# Shaping a nanobody against ribosomal silencing factor RsfS

The target was RsfS from a Chloroflexota bacterium: MSLNQEKIRNTDEEFKRANSLTDILADKQVADILLLDLRALQTFADFFIIGTVDNIRQAKTVVDLISKQKKELGASLIKQDGGPESDWILLDVSGVVIHLFNKETREYYDLESLWSSAKTILRIH

The starting binder was this nanobody: QVQLQESGGGLEQPGGSLRLSCATSGVLSGFSDIGWYRQAPGKQRELVATFTRDGGTDYADFVEGRFTISRDNAKNTVYLQMNGLRPEDTAVYYCHARLSFFGGAYDPEYWGQGTQVTVSS

Predicted complex (target, then binder):
């Protein structure tokens, strides 16, 4: 196995995880899913996934499902921040950071504009 | 959308006073830090005073007790009382708000448009 093949596989691990997480969100009917690539920005996160939830129960269901699939996602650590009081839940799944908002909170904080220099990989409406 | 609107800047004599206001479009407690930065021509933006996530305040050393930060949560407004103004305080003053996640590893920041403070020599 050459070093180039290991580098390519290591670079692809986070992208595969991001795609799997996007699929989980879509399957749980999270709305307006946006996948952003931050790898060119040399920050601590590789990808952002931004999605809109209708209520806190939907958000909790998504969070619980992701936690149960930690090994399948290839994640070594999952961290959660934000909370129901702010209507904003943030998950760091080993370099893939997921933002779950209600619609009003998403429009207010407008992270999409803050990270406009990140490359959009896909959007699911 | 988060909006931070500064007012209260202007022209003052050395030793004079100004009070800056920053009206926010949302509740102040929604931010981890909120306060004031300044930028003089040709210089980097620097902290003046801010409320921090632990409920305290942080002042730059150059303030030397001359400025006081305060807030009115009912009006969603942060103030900077500036006394003993000096010509070196001449700058654009910006309202700044920050959220802090994962102990500060990832911090969205928001800035106002700025208000000019000019202290004649």
């Amino acid at each position: 196995m050459s070093l180039n093949q290991e580098k390519i596989r290591n670079t692809d691990e986070e992208f595969k995880r991001a795609n799997s997480l996007t699929d989980i969100l879509a399957d749980k009917q999270v709305a307006d899913i946006l996948l952003l690539d931050l790898r060119a920005l040399q920050t601590f996160a590789d990808f952002f996934i931004i999605g809109t939830v209708d209520n806190i129960r939907q958000a909790k269901t998504v969070v619980d499902l992701i936690s149960k699939q930690k090994k399948e996602l290839g994640a070594s650590l999952i961290k959660q921040d934000g909370g129901p009081e702010s209507d904003w839940i943030l998950l760091d799944v080993s370099g893939v950071v997921i933002h779950l908002f209600n619609k009003e909170t998403r429009e207010y904080y407008d992270l999409e504009s803050l990270w406009s220099s990140a490359k959009t990989i896909l959007r699911i409406h | 959308q988060v909006q931070l609107q500064e007012s209260g800047g202007g022209l003052e004599q050395p030793g004079g006073s100004l009070r800056l206001s920053c009206a926010t479009s949302g509740v102040l407690s929604g931010f981890s830090d909120i306060g004031w930065y300044r930028q003089a021509p040709g210089k980097q933006r620097e902290l003046v005073a801010t409320f921090t996530r632990d409920g305290g305040t942080d002042y730059a050393d150059f303030v030397e007790g001359r400025f006081t930060i305060s807030r009115d949560n009912a009006k969603n407004t942060v103030y900077l009382q500036m006394n003993g103004l000096r010509p070196e305080d001449t700058a654009v003053y910006y309202c700044h708000a920050r959220l802090s996640f994962f102990g500060g590893a990832y911090d969205p920041e928001y800035w106002g448009q700025g208000t000019q403070v000019t202290v004649s020599s």

The site combined a strand surface, including target Asp81, Trp88, Leu90 and Asp92, with neighbouring Phe44 and a helical region around Tyr108, Tyr109 and Trp115. Residues are numbered sequentially along each chain, without an antibody scheme. All structures and binding changes were computed, and none was checked by experiment. Each mutant was built from and compared with the best design so far, the incumbent.

## 1. L99N

Binder Leu99, in CDR3, lay against target Trp88 and Tyr109. With asparagine there, predicted affinity was higher, and the mutant became the incumbent.

Asn99 kept only the Trp88 contact, while binder Tyr106 gained a hydrogen bond to target Asp92. The smaller, polar side chain may have let the loop settle differently.

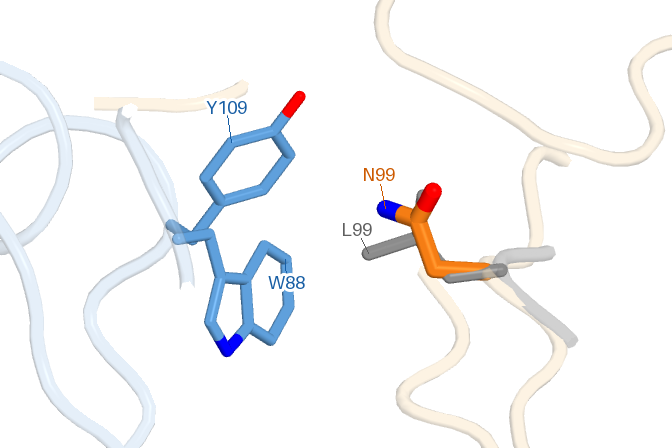
L99N beside target Trp88 and Tyr109, with the old side chain gray, the new one orange and target residues blue. Throughout, dashed lines are the polar contacts of just the one model drawn; the text follows the consensus of the predictions, so the two can differ.

## 2. G30R

In CDR1, binder Gly30 hydrogen-bonded through its backbone to target Tyr109. The arginine mutant was expected to be a stronger binder and was carried forward.

Arg30 preserved that bond, leaned on target Tyr108 and formed a salt bridge with Glu104. Its long, charged side chain probably helped by reaching surface that glycine could not.

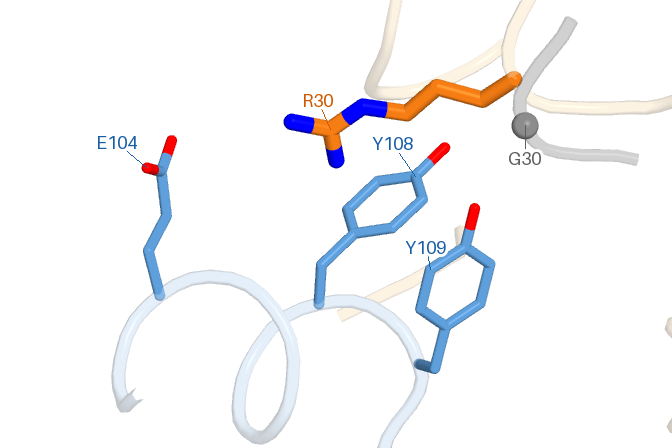
G30R with target Glu104, Tyr108 and Tyr109.

## 3. R30S, Y106F and P108L

Binder Arg30 engaged target Glu104, Tyr108 and Tyr109. In CDR3, Tyr106 touched target Phe44, Lys79, Leu90 and Asp92, and Pro108 touched target Trp88, Leu111 and Leu114. Replacing all three lowered predicted affinity.

Ser30 retained only a hydrogen bond to Tyr109. Binder Phe106 and Leu108 both reached target Trp115, but the Glu104 salt bridge and Asp92 hydrogen bond were gone. Either loss could have contributed.

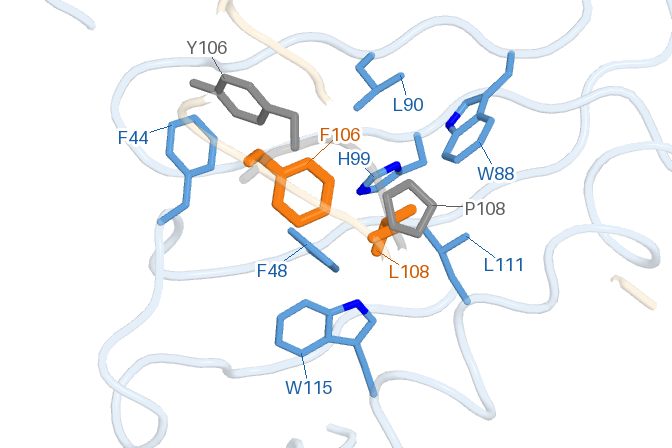
Y106F and P108L among target Phe44, Phe48, Trp88, Leu90, His99, Leu111 and Trp115.

## 4. Y106F

This mutation removed just the hydroxyl of binder Tyr106, which hydrogen-bonded to target Asp92. A weaker binder was predicted.

Phe106 rested on target Phe44, Ala45, Phe48 and Val97, away from Lys79, Leu90 and Asp92. In this version of the loop, the hydroxyl apparently helped to position the ring.

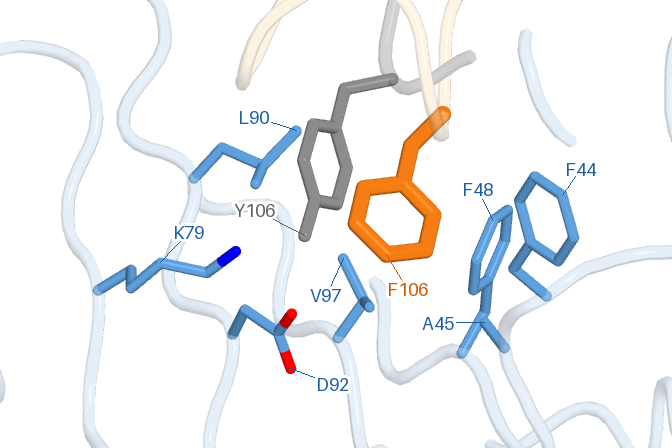
Y106F with target Phe44, Ala45, Phe48, Lys79, Leu90, Asp92 and Val97.

## 5. Y106L

Leucine next replaced the same tyrosine, which spanned target Phe44, Lys79, Leu90 and Asp92. Predicted affinity was much lower.

Binder Leu106 reached only target Phe44 and Val97. Giving up both ring and hydroxyl, with the rest of the loop unchanged, probably left too little contact.

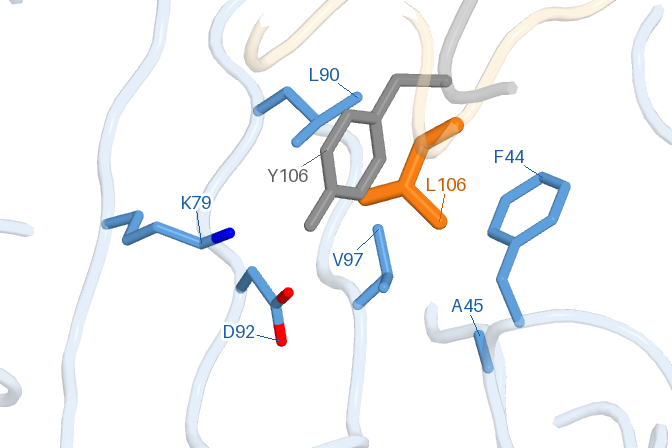
Y106L near target Phe44, Lys79, Leu90, Asp92 and Val97.

## 6. N99L

Binder Asn99, now only grazing target Trp88 and Tyr109, was returned to leucine. This mutant was expected to be a far weaker binder.

Leu99 contacted both rings, and binder Arg30 gained a salt bridge with target Asp87, but Arg30 and Phe31 lost their packing on target Tyr108. Leucine's bulk may have disturbed CDR1, so closer local contact need not improve the whole interface.

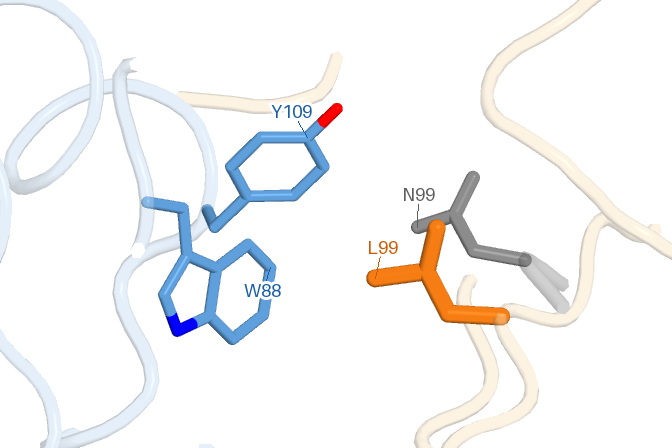
N99L next to target Trp88 and Tyr109.

## 7. G26S, F31M and Y110E

In CDR1, binder Gly26 brushed target Tyr108 and Phe31 rested on it. Binder Tyr110, in CDR3, lay against target Tyr109 and Leu114 and hydrogen-bonded to the Tyr109 backbone. Together, the mutations gave a much lower predicted affinity.

No reliable pose emerged. Removing two aromatic rings and placing a charge near nonpolar surface were plausible causes, but no single mutation could be blamed.

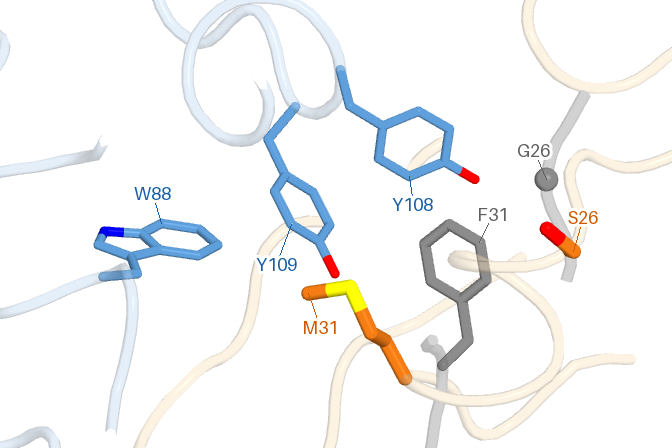
F31M and G26S laid onto the incumbent's pose, with target Trp88, Tyr108 and Tyr109.

## 8. F101I

Binder Phe101, in CDR3, sat against target Trp88. Isoleucine was expected to make a much weaker binder.

The complex could not be modelled with confidence. A branched aliphatic side chain may be a poor substitute for a flat ring against tryptophan.

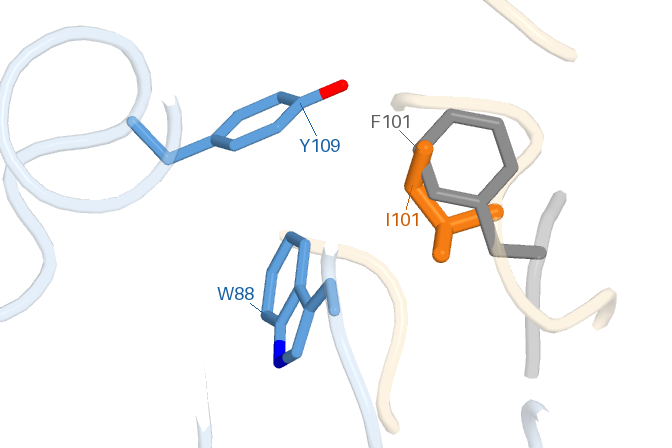
F101I with target Trp88 and Tyr109.

## 9. A105E, Y106L and P108F

These mutations all fell in CDR3. Binder Ala105 touched target Phe44, Tyr106 hydrogen-bonded to target Asp92, and Pro108 met target Trp88, Leu111 and Leu114. Predicted affinity was higher, making this mutant the incumbent.

Glu105 stayed on Phe44 and added a salt bridge with target Lys79, while Leu106 contacted Phe44 and Phe48. Binder Phe108 filled a largely hydrophobic pocket of target Phe48, Trp88, His99, Leu111, Leu114 and Trp115.

Y106L alone had fared badly, so its new neighbours presumably compensated, perhaps with the large ring at 108 relieving the need for one at 106. The gain could be assigned only to the combination.

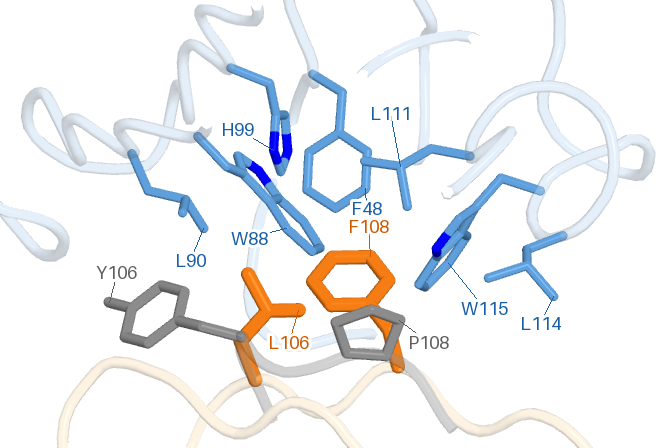
P108F and Y106L among target Phe48, Trp88, Leu90, His99, Leu111, Leu114 and Trp115.

## 10. F101L

Binder Phe101 now touched target Asp81, Trp88 and Leu90. With leucine in its place, predicted affinity fell sharply.

The pose was uncertain, as it had been with isoleucine. Both results suggested that this position needed aromatic shape as well as hydrophobicity.

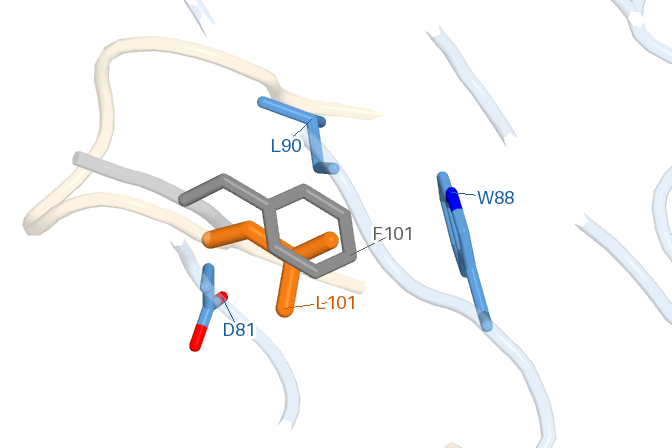
F101L beside target Asp81, Trp88 and Leu90.

## 11. F108N

Asparagine replaced binder Phe108 in the pocket lined by target Phe48, Trp88 and Trp115. The mutant was expected to be a far weaker binder.

No dependable pose was found. A small amide would probably underfill the pocket and be costly to remove from water.

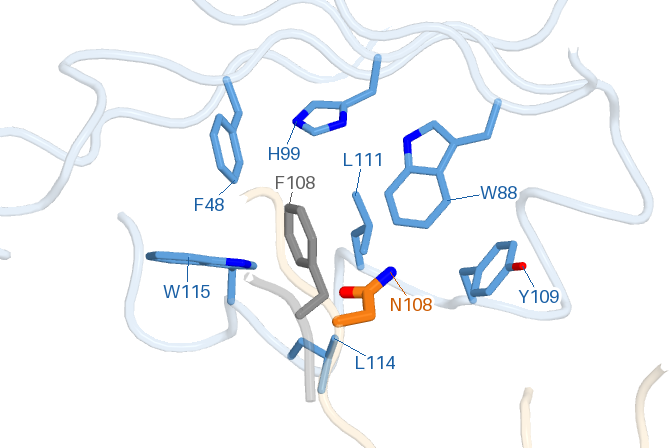
F108N laid onto the incumbent's pose, with target Phe48, Trp88, His99, Leu111, Leu114 and Trp115.

## 12. E105Y

Binder Glu105 lay on target Phe44 and paired with Lys79. Tyrosine brought a much lower predicted affinity.

Tyr105 contacted target Phe44 and Leu90 and hydrogen-bonded to Asp92, but the pose shifted. Binder Gln1 lost its hydrogen bond to target Asp110, and Val2 left target Tyr108. The new contacts apparently could not offset these losses and the missing salt bridge.

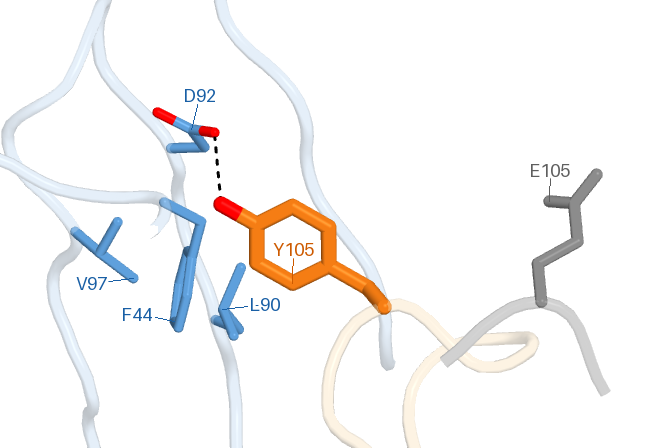
E105Y, with the old binder laid onto the new pose, near target Phe44, Leu90, Asp92 and Val97.

## 13. F108L

Binder Phe108, reaching from target Phe48 to Leu114 and Trp115, was changed to leucine. A far weaker binder was predicted.

The binder could not be placed reliably. Since leucine is also nonpolar, the ring's size and shape probably mattered in this loop.

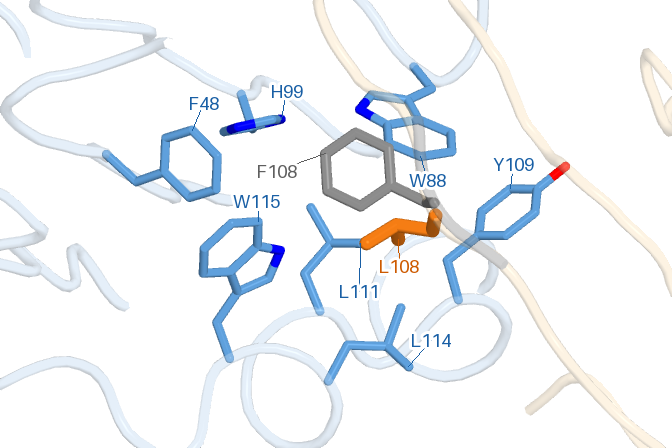
F108L laid onto the incumbent's pose, with target Phe48, Trp88, His99, Leu111, Leu114 and Trp115.

## 14. E105L

Leucine was substituted for binder Glu105, the partner of target Phe44 and Lys79. Predicted affinity was again much lower.

The pose was unresolved. Leucine might suit Phe44 but, like tyrosine, could not form a salt bridge with Lys79, which suggested that the negative charge was useful.

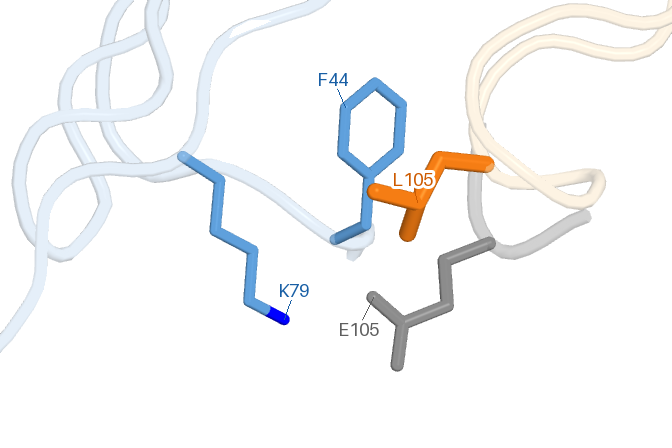
E105L with target Phe44 and Lys79.

## 15. Y110L

Binder Tyr110 contacted target Tyr109 and Leu114 and hydrogen-bonded to the Tyr109 backbone. The leucine mutant was expected to be a much weaker binder.

Modelling gave no trustworthy pose. Leucine offered neither the ring nor the hydroxyl, and both may have helped to hold the helical region.

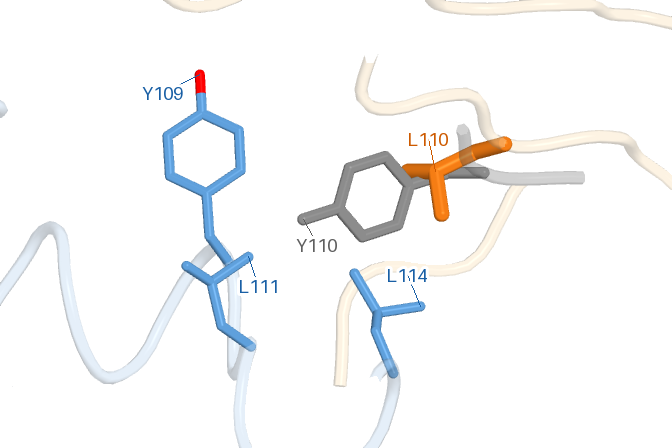
Y110L near target Tyr109, Leu111 and Leu114.

## 16. F102L, L106V and F108W

Binder Phe102, in CDR3, covered target Phe44, Lys79 to Asp81, Leu90 and Asp92. Leu106 touched target Phe44 and Phe48, and Phe108 occupied its pocket. Changing all three left predicted affinity far lower.

No convincing pose remained. Two side chains shrank while the third may have outgrown its space, but their effects could not be separated.

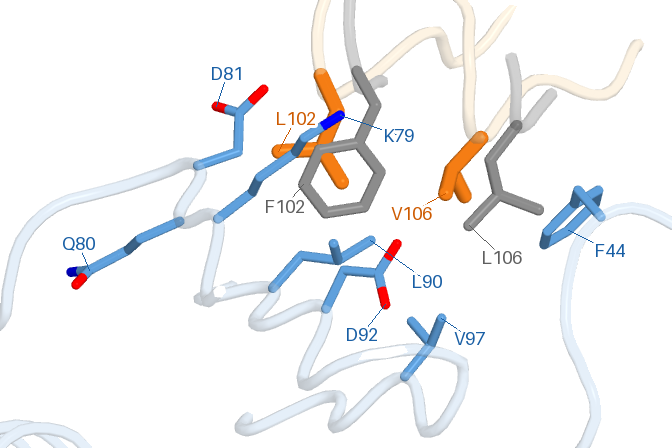
F102L and L106V with target Phe44, Lys79, Gln80, Asp81, Leu90, Asp92 and Val97.

## 17. F102E

Glutamate replaced binder Phe102, which lay across the target's strands and hydrogen-bonded through its backbone to Asp81. The prediction was for a much weaker binder.

The pose was again uncertain. The mutation probably sacrificed broad packing while bringing a negative charge near target Asp81 and Asp92.

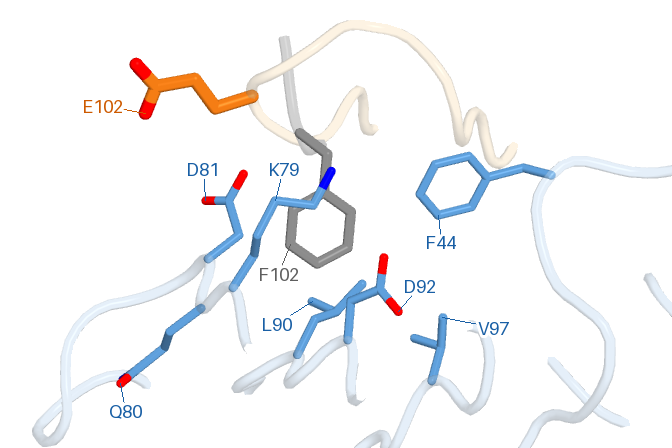
F102E laid onto the incumbent's pose, with target Phe44, Lys79, Gln80, Asp81, Leu90 and Asp92.

## The resulting design

The best design overall was mutant 9, carrying G30R, L99N, A105E, Y106L and P108F: QVQLQESGGGLEQPGGSLRLSCATSGVLSRFSDIGWYRQAPGKQRELVATFTRDGGTDYADFVEGRFTISRDNAKNTVYLQMNGLRPEDTAVYYCHARNSFFGGELDFEYWGQGTQVTVSS

Its interface was modelled with confidence, and it was expected to be a far stronger binder than the start. Binder Arg30 still contacted target Tyr108 and Tyr109, although its Glu104 salt bridge no longer appeared.

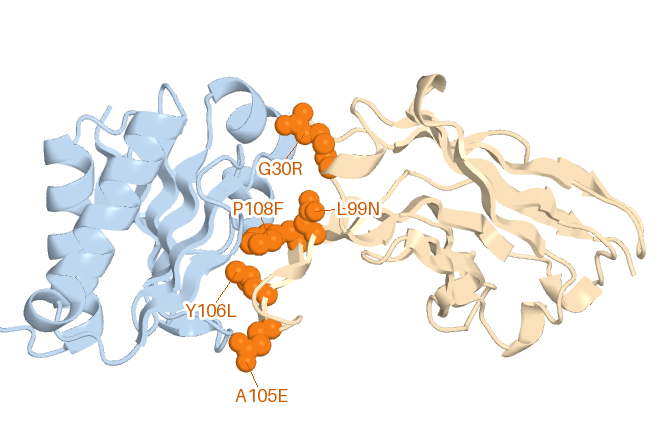
The final complex, with the target pale blue, the binder pale orange and side chains differing from the start as orange spheres.

## What this target wants

The predictions favored an aromatic CDR3: binder Phe101 against target Trp88, Phe102 across the strands, Phe108 in the pocket beside Trp115, and Tyr110 against target Tyr109 and Leu114. Around this core, they favored binder Glu105 opposite target Lys79, Arg30 against target Tyr108, and asparagine over leucine at binder position 99. Binder position 106 depended on context, preferring tyrosine in the earlier loop but accepting leucine alongside Glu105 and Phe108.

They disfavored aliphatic replacements for the core rings, glutamate at binder position 102, asparagine at 108, and uncharged substitutes for Glu105. Added contacts were also best avoided when they displaced the binder's CDR1 or N-terminus from target Tyr108.